Designing a minibinder against a prevent-host-death protein

The target is a prevent-host-death protein from Eubacteriales, part of a family best known as bacterial antitoxins. The sequence used here may be just one domain of the full protein.

Target sequence: MPVIRPIRELQNTTEISHFAKTLNEPIFITKNGRNDLVLMNDAVYERIMAQNEMYRKLAAAEAEVADGAELLDGMEVLKELRGKYGK

The binding site lies mostly in the second half of the chain, where two helical stretches and the loop between them present a mix of hydrophobic and charged side chains. Facing it is a helical minibinder of 91 residues.

Starting binder sequence: DRFFDYLEKARKAFKKFLAAKEAEYKRLGLSPQEIRRRLSDLDLAFELAIKVVEFLVNGGKVPKGIVKFIKKDKQPQFVIDRVEEALKELN

All structures and binding outcomes here are computational estimates, and none has been measured. Each round makes one or more changes to the template, meaning the best binder so far.

What happens with I80N, in the binder's fourth helix? It is predicted to diminish binding sharply, so the template stays. The isoleucine rests against target L81, R82 and Y85, whereas the variant cannot be placed reliably on the target. Asparagine's shape and polar amide are probably a poor match for this patch.

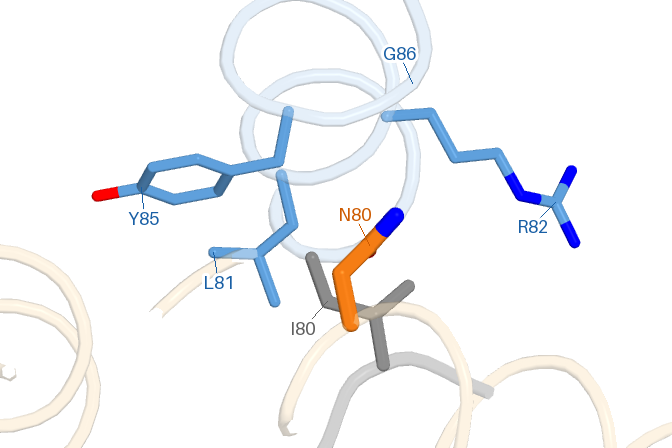
Binder change I80N near target L81, R82 and Y85, with the old side chain in gray, the new one in orange and target residues in blue. Each close-up shows one of several predicted models, with close polar atoms joined by dashes; some don't hold up in repeat predictions, and the text doesn't count them.

How does D81N/E84Q/L87F fare in the same helix? It gives a poorer predicted binder and is dropped. Binder D81 and E84 both form salt bridges with target R82, while L87 grazes target M75 and L78. The variant has no dependable modelled position. Neutralizing the acids is a plausible cause, but the bulkier phenylalanine could also contribute.

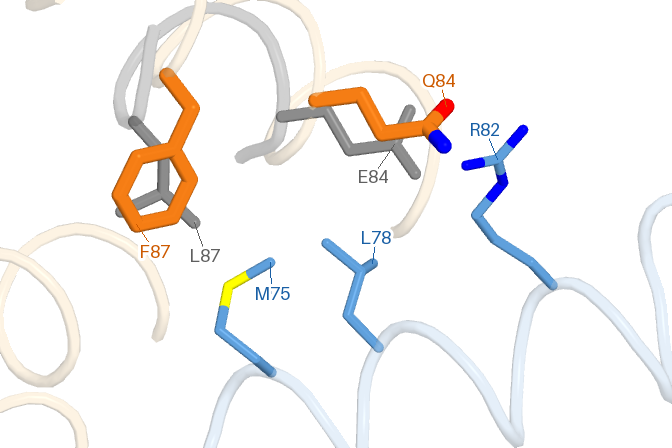
Binder changes E84Q and L87F beside target M75, L78 and R82.

What does S40Y do in the second helix? Predicted binding is about the same, and serine stays. Serine lies against target R47, and tyrosine extends that contact to target A43. Elsewhere, binder V62 meets target V77. The added contacts bring no clear benefit.

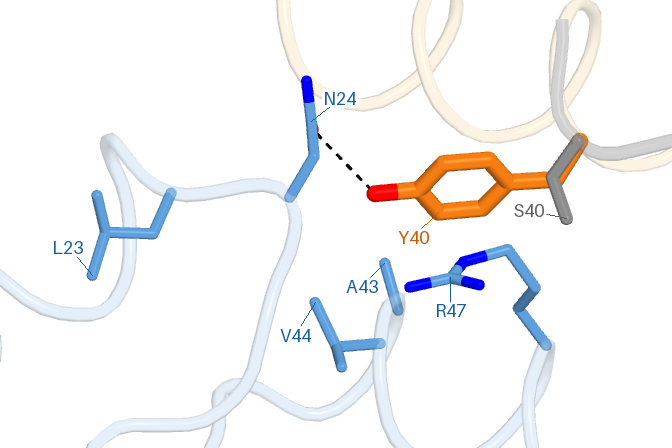
Binder change S40Y with target A43, V44 and R47.

And Q77H, back in the fourth helix? The prediction hardly moves, so the template is kept. Glutamine leans on target Y85 and hydrogen bonds to its backbone, while histidine only brushes target Y85 and G86. A new backbone hydrogen bond between binder K64 and target E70 may compensate, or the glutamine may simply contribute little.

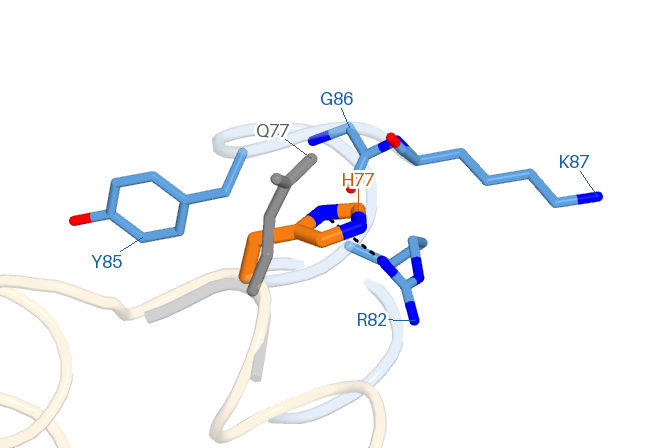
Binder change Q77H near target Y85, G86 and K87.

What comes of introducing three aromatic rings with P63Y/I70F/D81Y? The result is a far poorer predicted binder and is set aside. In the template, loop residue P63 nestles against target A61, V65 and L71, I70 in the third helix meets target L81, and D81 pairs with target R82. No convincing complex emerges for the variant. Crowding, a looser loop and the lost charge are all possible causes.

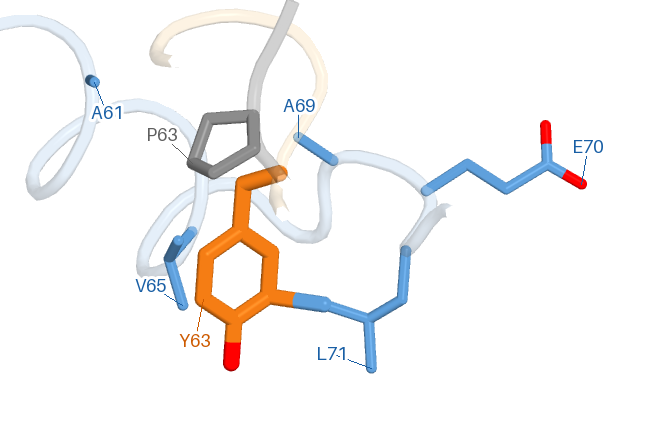
Binder change P63Y with target A61, V65 and L71.

How about R36K/L56P/E84R? This set is predicted to diminish binding greatly and is not kept. On the template's second helix, R36 touches target N24 and L56 touches target G74, while E84 on the fourth pairs with target R82. The variant's placement is uncertain. Proline can disrupt a helix, and arginine at 84 would face another positive charge, but the three effects cannot be separated.

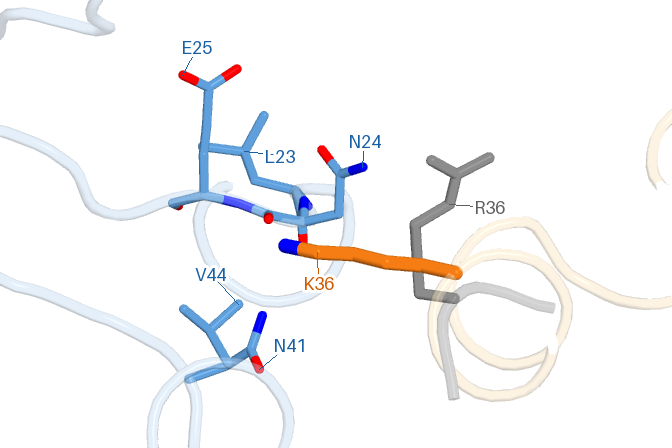
Binder change R36K, overlaid on the template's pose, near target N24, N41 and V44.

Does a negative charge from Q77E make a difference? Predicted binding holds level, and glutamine remains. Glutamate trades the contacts with target Y85 for a salt bridge to target R82, and binder P63 loses touch with target A61. Since that arginine already has two acidic partners, another may add little.

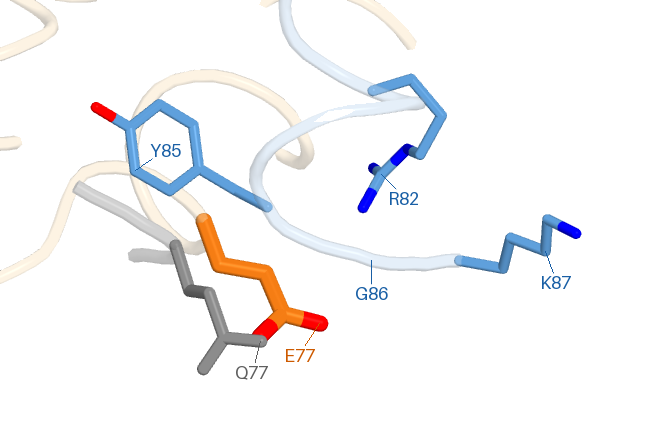
Binder change Q77E beside target R82 and Y85.

What is the effect of E47F, in the second helix? It makes a poorer predicted binder, so the template stands. Glutamate lies against target M54, but with phenylalanine the complex cannot be modelled with confidence. Methionine is usually a good neighbor for an aromatic ring, so the trouble may be fitting something so large and rigid into this spot.

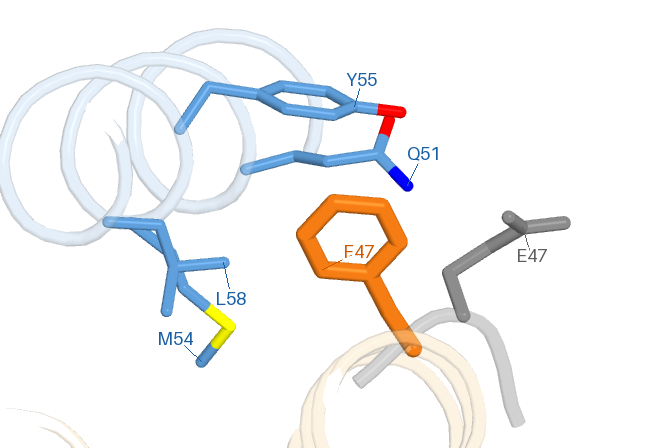
Binder change E47F among target Q51, M54, Y55 and L58.

What about G65S, near the start of the third helix? It is predicted to boost binding greatly, and the variant becomes the template. Glycine has no consistent contact with the target, whereas serine makes both a backbone and a side-chain hydrogen bond to target E64. A small hydroxyl suits an acidic partner, and replacing flexible glycine may also steady the helix.

The surrounding interface shifts too. Binder L48 gains target M54 and binder F55 gains target A61 and V65, while binder P63, I66 and F69 lose target L71, L58 and M54, respectively. Some of the benefit may come from this repacking.

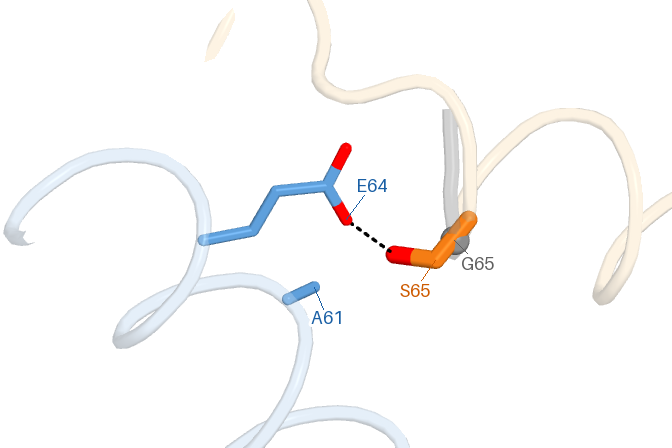
Binder change G65S with target A61 and E64.

How does E47L perform on this template? It is an equivalent predicted binder and is not adopted. Glutamate now only skims target L58, while leucine settles against target M54 and Y55. Binder P63 regains target L71 but loses target A61 and E64, and binder K64 loses its backbone hydrogen bond to that same glutamate. The gains and losses may cancel.

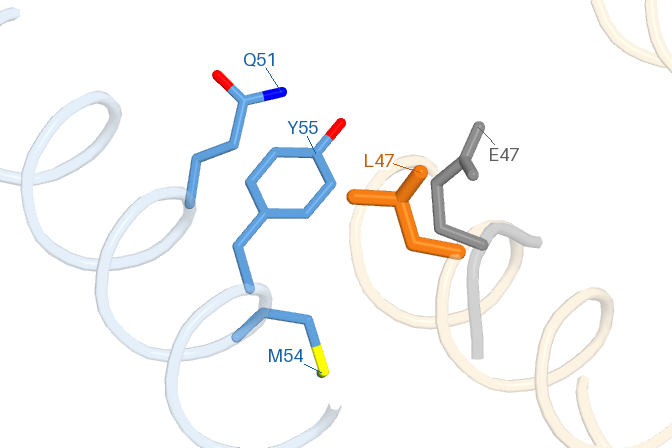
Binder change E47L near target Q51, M54 and Y55.

What follows from R36F, earlier in the second helix? The variant is a better predicted binder and takes over as the template. Arginine contacts only target N24, while phenylalanine also reaches target A43, V44 and R47. The ring probably suits the nonpolar alanine and valine, and it removes a positive charge near the target's arginine. Binder Q33 also picks up target K21 and N41, and binder S40 hydrogen bonds to target R47, although binder L48 and I66 let go of target M54 and A61.

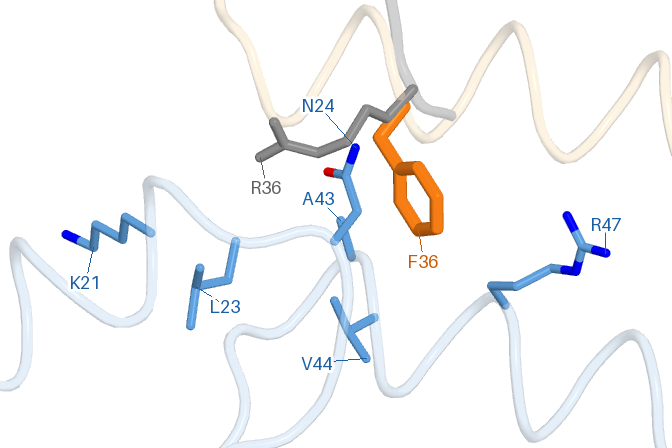
Binder change R36F with target N24, A43, V44 and R47.

Where does V62L/F69T/K72E, spanning the loop and third helix, leave the design? The trio is predicted to boost binding, and all three changes enter the template. Leucine keeps valine's backbone hydrogen bond to target L72 and its contact with target V77, and adds target G74. Threonine retains phenylalanine's contact with target K57 but gives up target M54. At 72, a lysine with no stable partner becomes a glutamate that forms a salt bridge with target K57.

Binder L48 and I66 recover target M54 and A61, while contacts from binder P63, I66 and K71 to target L71, L58 and E80, respectively, disappear. Better charge pairing and fuller loop packing are reasonable explanations, but no single change can take the credit.

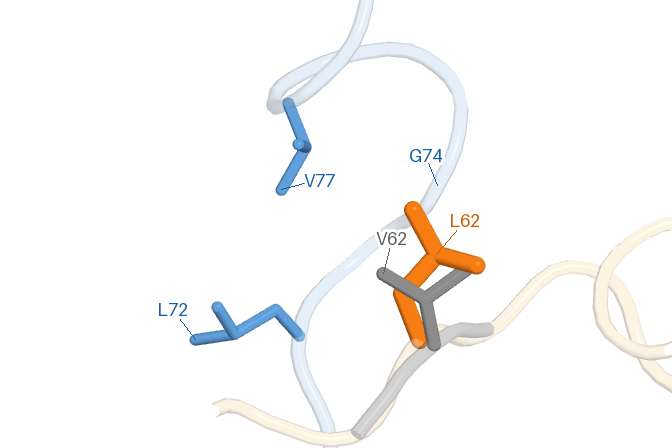
Binder change V62L beside target L72, G74 and V77.

Does moving a side-chain branch with L48I matter? Predicted binding is essentially unchanged, and leucine stays. Both isomers reach target M54 from the second helix, suggesting that either shape fits. Binder E47 and K71 gain packing against target M54 and Y85, while binder Q77 loses a hydrogen bond to the backbone of target K87.

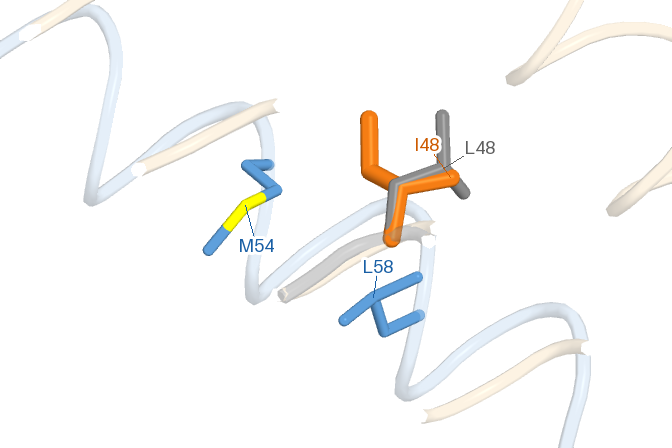
Binder change L48I with target M54 and L58.

What does K61N do in the loop? It neither boosts nor diminishes predicted binding appreciably, so lysine is retained. Lysine stretches along target L71 and L72, while the shorter asparagine reaches only L71. The extra reach appears dispensable.

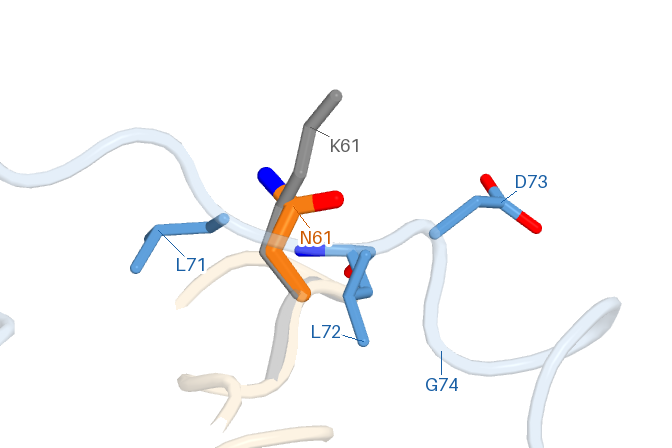
Binder change K61N near target L71 and L72.

How does F36Y/E47Q/V67L compare? It is a similar predicted binder, leaving the template in place. Tyrosine covers the same target residues as phenylalanine, consistent with either ring suiting that patch. Glutamine hydrogen bonds to target Q51, where glutamate only grazes target Y55 and L58. In the third helix, leucine swaps valine's contact with target V77 for target L72 and L81. Binder K71 also regains its salt bridge to target E80, though these contacts do not explain why the outcome is level.

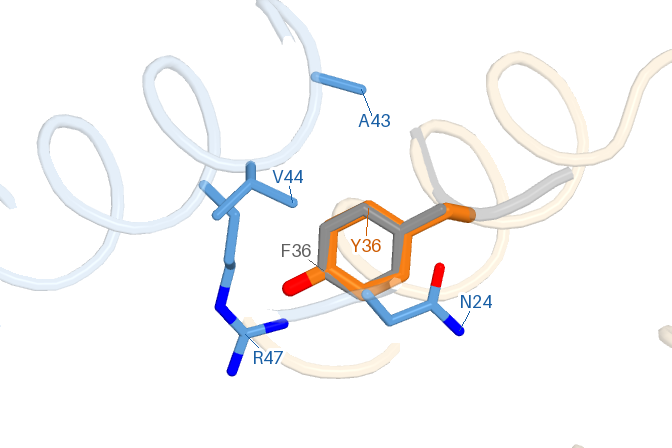
Binder change F36Y among target N24, A43, V44 and R47.

What happens when K64Q removes a charge from the start of the third helix? Predicted binding stays much the same, and so the template does not change. Both residues touch target L72 and make a backbone hydrogen bond to target E64. Neither interaction calls for a positive charge, which probably explains the tolerance.

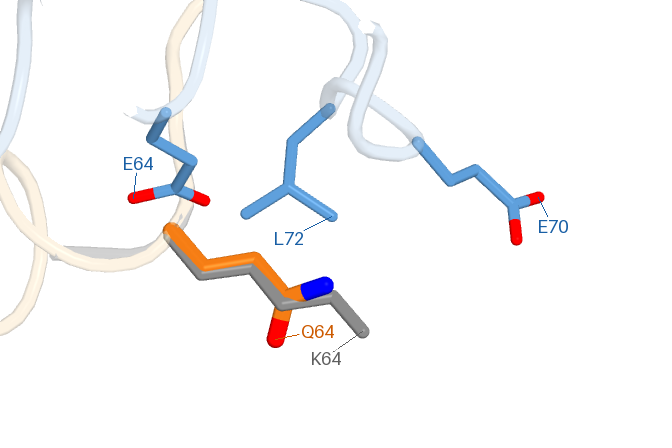
Binder change K64Q with target E64, E70 and L72.

And what of I80T? It yields a comparable predicted binder, and isoleucine is kept. Threonine holds on to target L81 but loses target R82 and Y85. Binder V67 gains target L72, binder K71 pairs with target E80, and binder Q77 exchanges its hydrogen bond to target K87 for packing on target Y85. Unlike asparagine, threonine branches at the same carbon as isoleucine and retains a methyl group, so shape may matter more here than being wholly nonpolar.

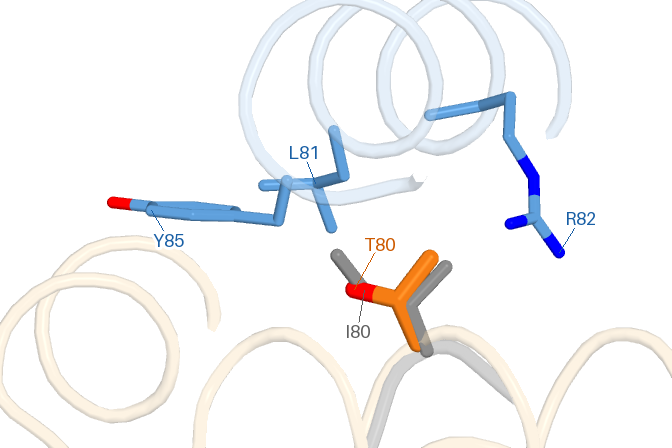
Binder change I80T beside target L81, R82 and Y85.

The best design overall is the template from the twelfth round. It carries R36F/V62L/G65S/F69T/K72E and is a far better predicted binder than the start.

Final binder sequence: DRFFDYLEKARKAFKKFLAAKEAEYKRLGLSPQEIFRRLSDLDLAFELAIKVVEFLVNGGKLPKSIVKTIKEDKQPQFVIDRVEEALKELN

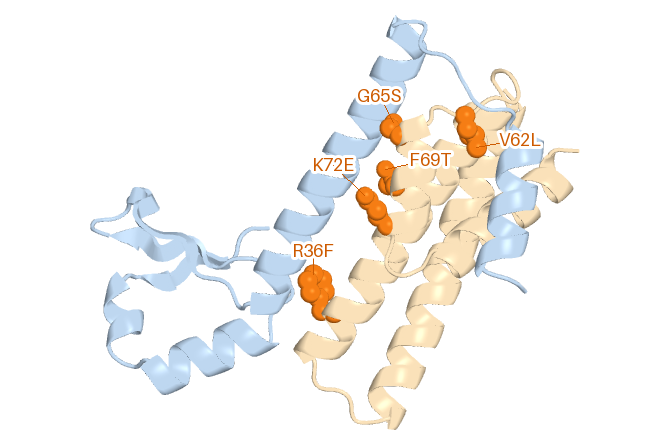
The whole final complex, with the target in pale blue, the binder in pale orange and side chains that differ from the start as orange spheres.

So what does this target want from a binder? The predictions most clearly favor serine at binder position 65, hydrogen bonding to target E64, and an aromatic ring at 36, against target N24, A43, V44 and R47. As a group, they also favor leucine at 62, threonine at 69 and a glutamate at 72 facing target K57. The modelled interface further rests on backbone hydrogen bonds from binder G60 and L62 to the target's loop, and on nonpolar side chains at binder 44, 48 and 55 along the target helix from A50 to V65.

In the binder's fourth helix, the predictions favor isoleucine or threonine at 80 against target L81. Keeping the acids at 81 and 84 opposite target R82 looks prudent, though they are only altered alongside other changes. Binder positions 40, 48, 61, 64 and 77 accept the alternatives tried without clear gain. The predictions argue against asparagine at 80 and phenylalanine at 47 and, with less certainty about the individual culprits, against combinations that put proline in the second helix, place rings at 63 and 70, or remove the acidic partners of target R82.